Designing a minibinder for a LysM domain protein

The target is a LysM peptidoglycan-binding domain-containing protein from Eubacteriales.

Target sequence: MYLYVDQYIVQPGDTLYNIAQRFFLLNYTQILRVNKDISNPDVIYPGQVINIPKMVPMNTYIVQPGDTLDDIVHSYNQEHFEIYGFNITCDEVLAYNPMIVNPNLIYPGMIIYLPEFL

Starting binder sequence: SLKDIDLKNIDDIKDYLSALLGLYMEKGKPAEKFVRKQLKKLFEAMGLEGDFEKFKDGPLTGSFFNAIADFLEEKLEEAAA

Folding the sequences together gives this model.
């Protein structure tokens, strides 16, 4: 499940193909899937705002009573570090979850998206 | 995840390859071993473990991942013929 999307302002000379290459997407149809208003992939204009998918597979985590964002990230890293070889940060989780306005105010039942690369 | 991929659908395979490339571009060297392991598992799941030998030591670049995608697409087309 690929849930993270950024925005990009089309520059002169851009095509969906070279935009895909710049964002390390192997297929420009990945861009089309998150931009349903693009009817002709050969026609984009400088200044046009398009969505760029970040191909990060995601699972959901349901916030439990007493959770903090720091504890959730710590537990995630404790579970995954031996398999992945890296940790994630609170800033990365906030980037994946733009609905979290205040990182200190998360509530039981809130859905948080966390990467799942396995 | 790898087990959720339709291994007969090149778009699903390209999505997974894009995710691995993006992971390496973001995390760098710490993620390299994991990324190479997942590439190997993808080839194994497709019955192409012998073919993985020519890709196992390649640089983890966009052009390398495109070469993998082209190879796997060709193999899917051969299997469907």

All structures and changes in binding described here are predictions, not measurements.

In the binder's first helix, Lys14 grazes the target's Leu26, Asn27 and Gln30, while Glu26 forms a salt bridge with target Lys54 but sits near the like charge of target Glu92. Does a design with K14V and E26K outperform the starting one? Yes, it is predicted to bind better, and both substitutions are kept. Val14 stays peripheral, while Lys26 pairs with Glu92. Turning repulsion into attraction is the likely gain, though it is not tested alone.

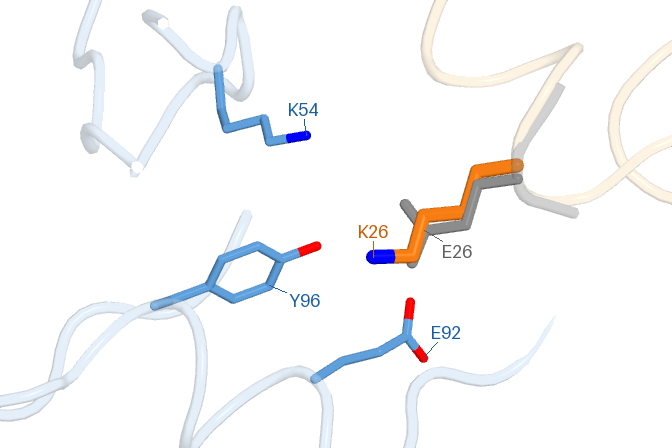
E26K beside target Lys54, Glu92 and Tyr96, with the old side chain gray, the new one orange and target residues blue. Here and below, any dashes link polar atoms that lie close in one sampled model; the discussion ignores those that don't recur across predictions.

Along that helix, Ala19 touches target Met55, Leu23 meets target Phe86 and Phe117, and Met25 meets target Phe24. Lys27 lies against target Phe86, hydrogen-bonds to the Asn87 backbone and pairs with Glu92. Are A19M, L23F, M25I and K27R together beneficial, detrimental or neutral? Strongly detrimental in the prediction, which finds no reliable binding arrangement. Reshaping so many contacting side chains may spoil the fit.

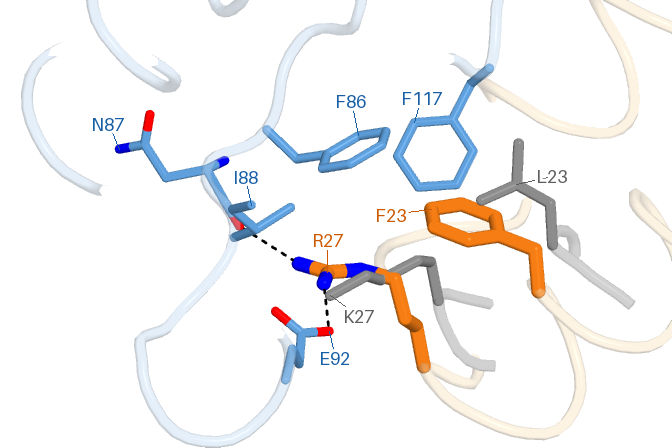
K27R and L23F near target Phe86, Asn87, Glu92 and Phe117.

Binder Asp15 hydrogen-bonds to the target's Gln30, pairs with its Arg33 and touches its Met55. Asp11 skims that arginine, and Leu17 rests on target Leu26. If we introduce D11G, D15E, L17F and L23V, should binding improve? No, expect a steep decline, with no dependable complex. Glutamate may overreach Asp15's partners, and glycine may weaken the helix, but neither effect is isolated.

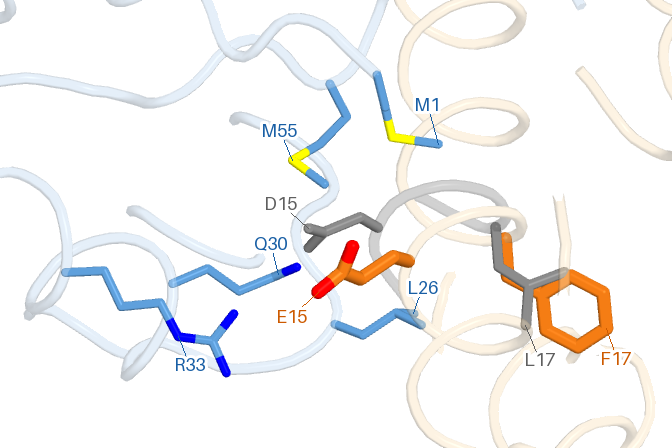
D15E and L17F among target Leu26, Gln30, Arg33 and Met55.

The binder's Ser1 hydrogen-bonds to the backbone of target Leu118. In the fourth helix, Phe65 rests on target Leu26, which Asn66 only brushes. Do S1G, F65I and N66H outperform the best design so far? No, predicted binding is about the same, and they are not kept. Gly1 loses the hydrogen bond, while Ile65 and His66 both contact Leu26, so small losses and gains may cancel.

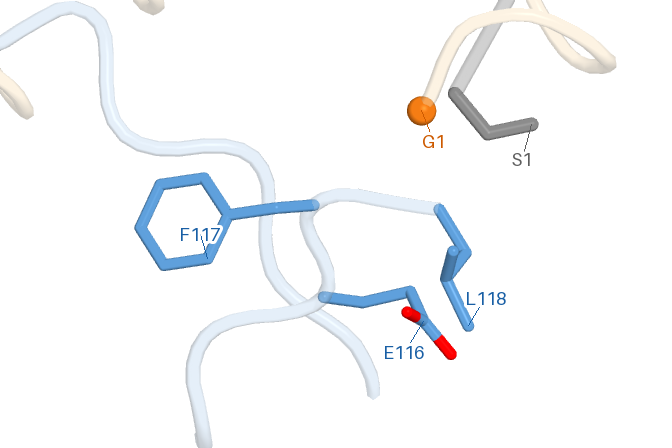
S1G near target Glu116, Phe117 and Leu118.

Binder Pro30, in the second helix, lightly touches target Tyr84, Gly85 and Phe86, near Lys27's contacts. What is the effect of K27I with P30F? The prediction is strongly detrimental, and the binder's placement becomes uncertain. Isoleucine can make neither lysine's salt bridge nor its side-chain hydrogen bond, a plausible cost, although Phe30 could also interfere.

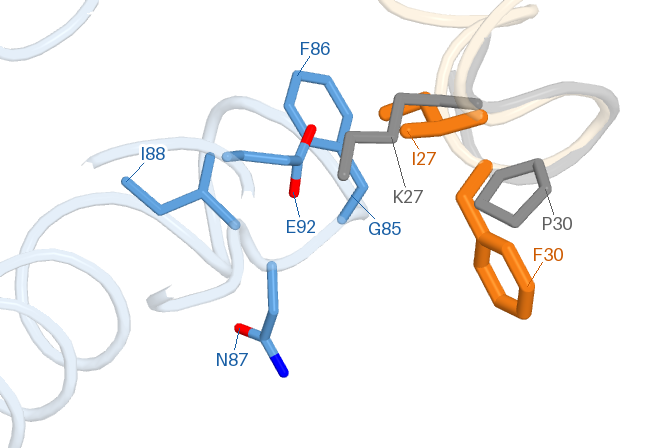
K27I and P30F, laid onto the earlier design's pose, near target Gly85, Phe86, Asn87 and Glu92.

Binder Gln38 sits at the fringe of target Phe117 and Leu118. Should we expect improvement from Q38R combined with L17V, M25E and K27R, at the contacts with target Leu26, Phe24 and Glu92? No, expect a large decline. Arg27 keeps lysine's contacts and Arg38 bonds to the Leu118 backbone, though binder Ser1 and Phe65 lose interactions. The contacts do not clearly explain the drop, but charged Glu25 may suit Phe24 poorly.

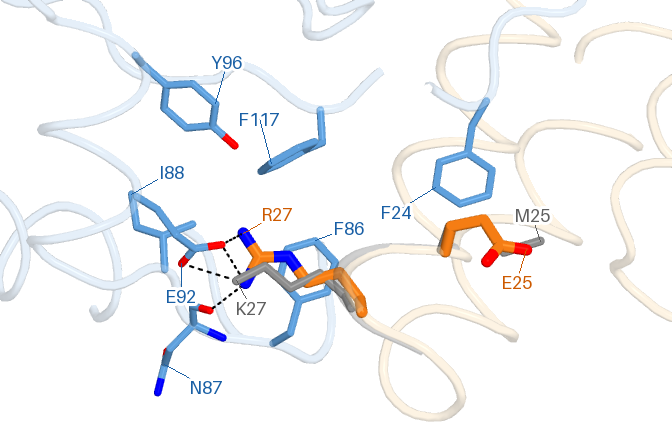
K27R and M25E with target Phe24, Phe86, Asn87 and Glu92.

In the binder's second helix, Ala31 touches target Phe86, and Phe34 nestles among target Ile83, Tyr84, Phe117 and Leu118. Do A31R and F34L outperform the best design so far? No, they are predicted to underperform badly, with no convincing complex. Leucine may underfill this hydrophobic patch, or arginine may crowd it.

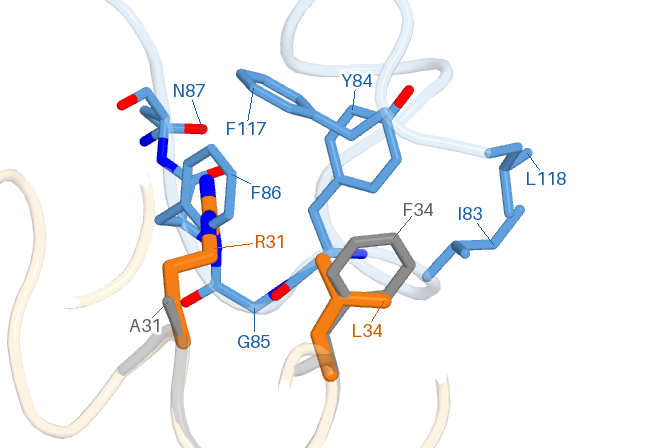
F34L and A31R, laid onto the earlier design's pose, near target Tyr84, Phe86, Phe117 and Leu118.

Binder Leu2 and Asn66 only graze target Leu118 and Leu26, respectively. Do L2V and N66G, with A31V and F34V in that same patch, help or harm? They harm predicted binding greatly. Val31 still meets Phe86, but Val34 reaches only Tyr84, suggesting that it is too small to replace the ring.

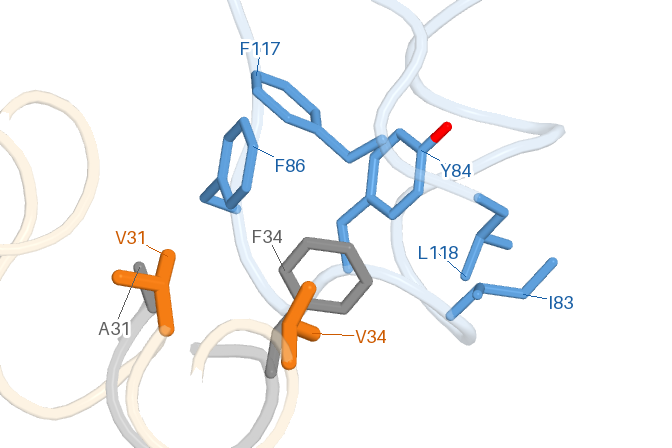
F34V and A31V with target Ile83, Tyr84, Phe86, Phe117 and Leu118.

D15E and F34I preserve the charge facing target Arg33 and the hydrophobic character facing target Tyr84 and Phe117. Should the binder improve? No, expect a severe decline and no trustworthy placement. Shape and reach seem to matter at one or both positions.

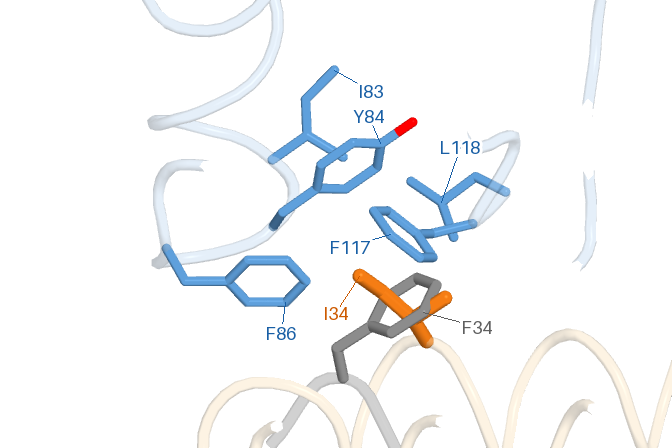
F34I near target Tyr84, Phe86, Phe117 and Leu118.

L2F, A19V, L23R and F65L alter binder residues facing target Leu118, Met55, the Phe86 and Phe117 pair, and Leu26, respectively. Does this design outperform the best so far? No, it is predicted to do far worse, without a well-defined complex. Arg23 is a suspect, since it brings charge to an aromatic surface.

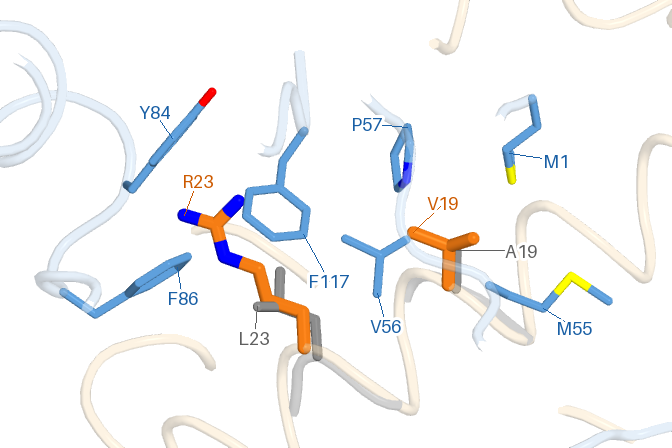
A19V and L23R, laid onto the earlier design's pose, near target Met55, Pro57, Phe86 and Phe117.

Binder Ala19 reaches only target Met55, Pro30 skirts the target's Phe86 region, and Gly62 grazes target Leu26. The binder's own Lys54 makes no lasting contact. Are A19F, P30S, K54N and G62R beneficial, detrimental or neutral? Beneficial in the prediction, and all are carried forward. Phe19 spans target Met55, Pro57 and Phe117, while Arg62 lies against target Gln21 and Leu26 and hydrogen-bonds to the Leu25 backbone. Covering more surface from these two positions probably helps, though their shares are unknown.

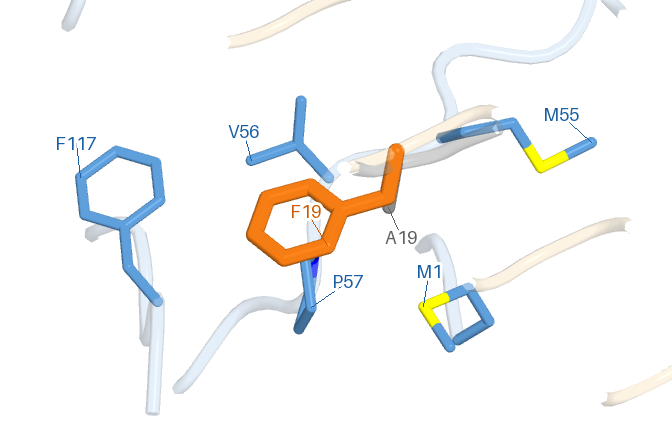
A19F with target Met55, Val56, Pro57 and Phe117.

Should we expect a gain from V14Q, A31M and R62L, which change a marginal contact near target Asn27, the alanine against target Phe86, and that new arginine? No, expect a sharp decline, with the binding arrangement unresolved. Leu62 cannot make a side-chain hydrogen bond, and Met31 may be too bulky.

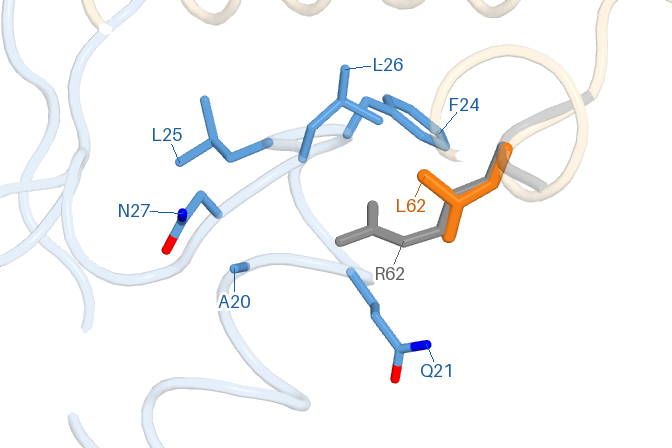
R62L, laid onto the earlier design's pose, near target Gln21, Phe24, Leu25 and Leu26.

Binder Ser1 now only skims the target, Phe19 and Phe34 both touch target Phe117, and Lys27 still bonds to target Asn87 and Glu92. Do S1A, F19K, K27R and F34A outperform the best design so far? No, predicted binding is much weaker. Lys19 keeps contact with Met55 and Phe117, but Ala34 retains only target Tyr84, and Arg27 loses the Asn87 bond. Removing both rings probably outweighs the new hydrogen bonds from Ala1 and Lys19.

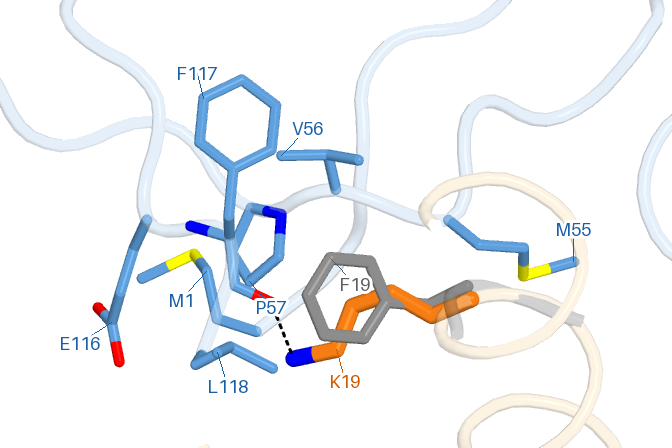
F19K near target Met55, Val56, Pro57 and Phe117.

Binder Lys8, in a loop, and Ala67 and Ala79, in the fourth helix, have no persistent target partners. What effect do K8N, A67S and A79R have? The prediction is neutral, and they are not kept. The new side chains also stay clear of the target, which likely explains the tolerance.

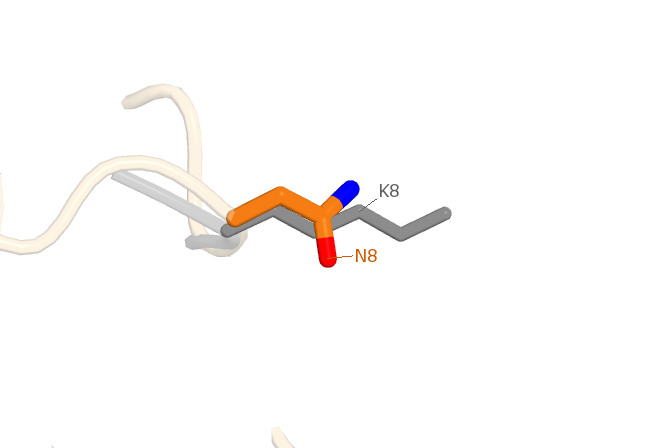
K8N, with no target residue close enough to be drawn.

Binder Leu2, Val14, Ser30 and Asn66 all make only glancing contacts. If we introduce L2I, V14E, S30K and N66Q, should binding improve? No, expect no meaningful change, so the best design so far stands. Glu14 hydrogen-bonds to target Asn27 and, through its backbone, to Gln30. Such bonds at the rim may merely replace bonds to water.

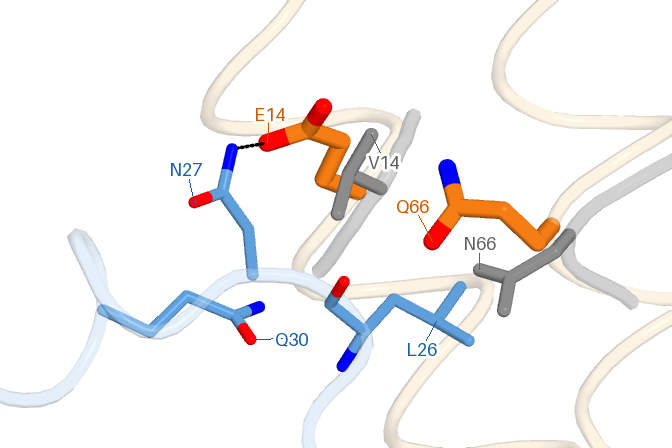
V14E and N66Q near target Leu26, Asn27 and Gln30.

Binder Ile5 rests on target Met1, Gly22 grazes target Phe24, and Ala79 is away from the interface. Do I5L, G22S and A79R outperform the best design so far? No, they are predicted to underperform. Leu5 loosens its hold on Met1, and Ser22 presses against Phe24, perhaps where there is little room.

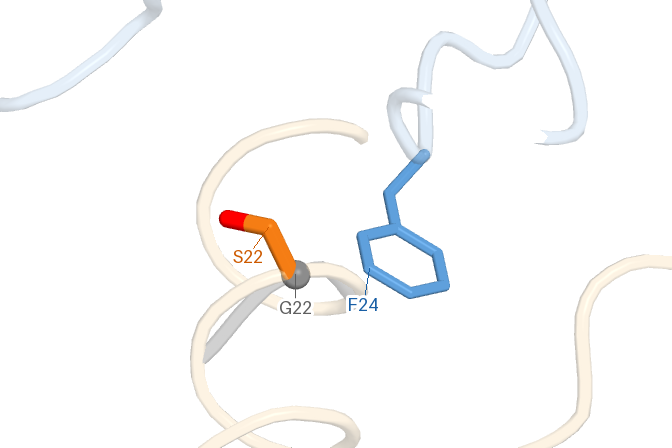
G22S beside target Phe24.

Binder Arg62 contacts target Gln21, Leu25 and Leu26, while Thr61 and Ala79 have no regular partners. Are T61E, R62Y and A79R beneficial, detrimental or neutral? Beneficial by prediction, and all three are kept. Tyr62 preserves the hydrogen bond to the Leu25 backbone and lies against Gln21, Phe24, Leu25 and Leu26. Since Glu61 and Arg79 stay off the target, the likeliest cause is tyrosine's pairing of a broad ring with a hydrogen-bond donor.

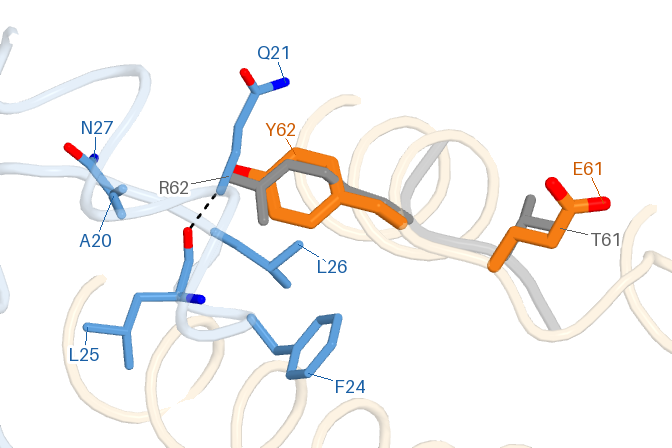
R62Y and T61E near target Gln21, Phe24, Leu25 and Leu26.

Binder Asp4 and Ala67 lack stable contacts, and Ser30 remains marginal. Should D4K, S30K and A67K, with Y62D at that tyrosine, improve the binder? No, expect a large decline and no credible complex. S30K appeared earlier in a neutral design, so suspicion falls mainly on Asp62, short and charged against a largely hydrophobic loop.

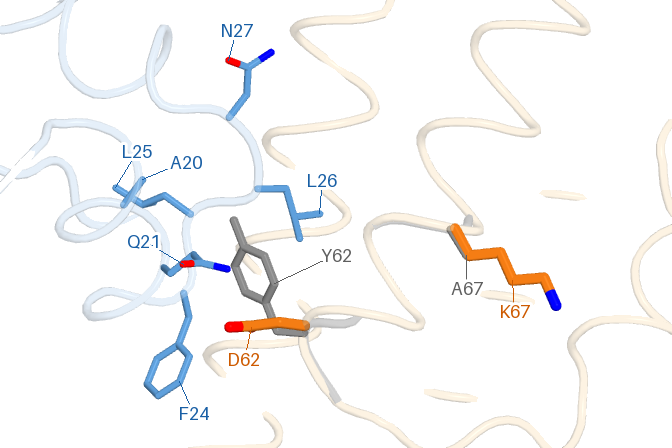
Y62D and A67K, laid onto the earlier design's pose, near target Gln21, Phe24, Leu25 and Leu26.

Binder Phe19 covers target Met55, Pro57 and Phe117, Leu21 touches target Phe24, and Leu2 and Ser30 are peripheral. Do L2V, F19L, L21Y and S30L outperform the best design so far? No, predicted binding is weaker. Leu19 gains target Val56 but loses Phe117. Tyr21 adds target Leu26, while binder Tyr62 loses Phe24 and its hydrogen bond, so the two tyrosines may compete for space.

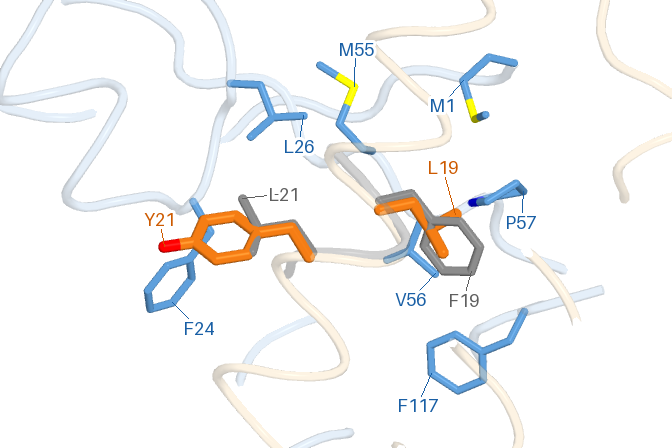
F19L and L21Y with target Phe24, Leu26, Met55, Pro57 and Phe117.

The best design overall carries K14V, A19F, E26K, P30S, K54N, T61E, G62Y and A79R. It is predicted to bind far better than the starting design, with a confidently modelled interface.

Final binder sequence: SLKDIDLKNIDDIVDYLSFLLGLYMKKGKSAEKFVRKQLKKLFEAMGLEGDFENFKDGPLEYSFFNAIADFLEEKLEERAA

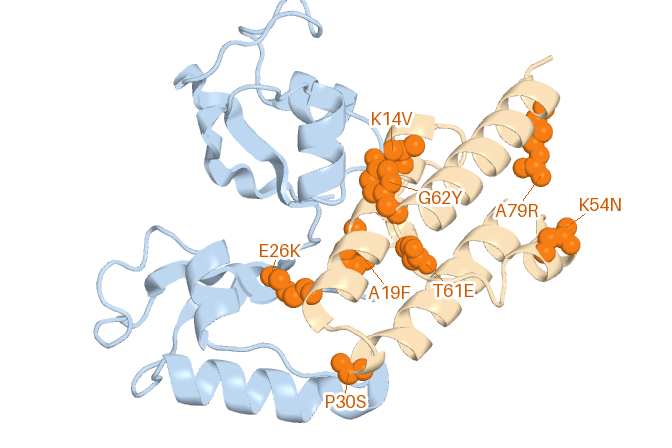
The final complex, with the target pale blue, the binder pale orange and side chains that differ from the start as orange spheres.

For this target, the predictions favor aromatic side chains on its hydrophobic surfaces: Phe19 against target Met55, Pro57 and Phe117, Phe34 against target Tyr84, Phe86, Phe117 and Leu118, and Tyr62 along target Phe24 to Leu26. The binder's Leu21, Leu23, Met25, small Ala31 and Phe65 complete that packing. On the polar side, they favor binder Lys26 and Lys27 facing target Glu92, Asp15 facing target Gln30 and Arg33, and Ser18 bonding to target Gln30 and the Leu26 backbone.

The predictions argue against shrinking the aromatic residues at 19, 34 and 62, enlarging Ala31, placing an acid at 25 or 62, or replacing Asp15, Leu23 or Lys27, even conservatively. These warnings come from combined substitutions, so each is an inference. Peripheral binder positions such as 8, 14, 30 and 79 appear more forgiving.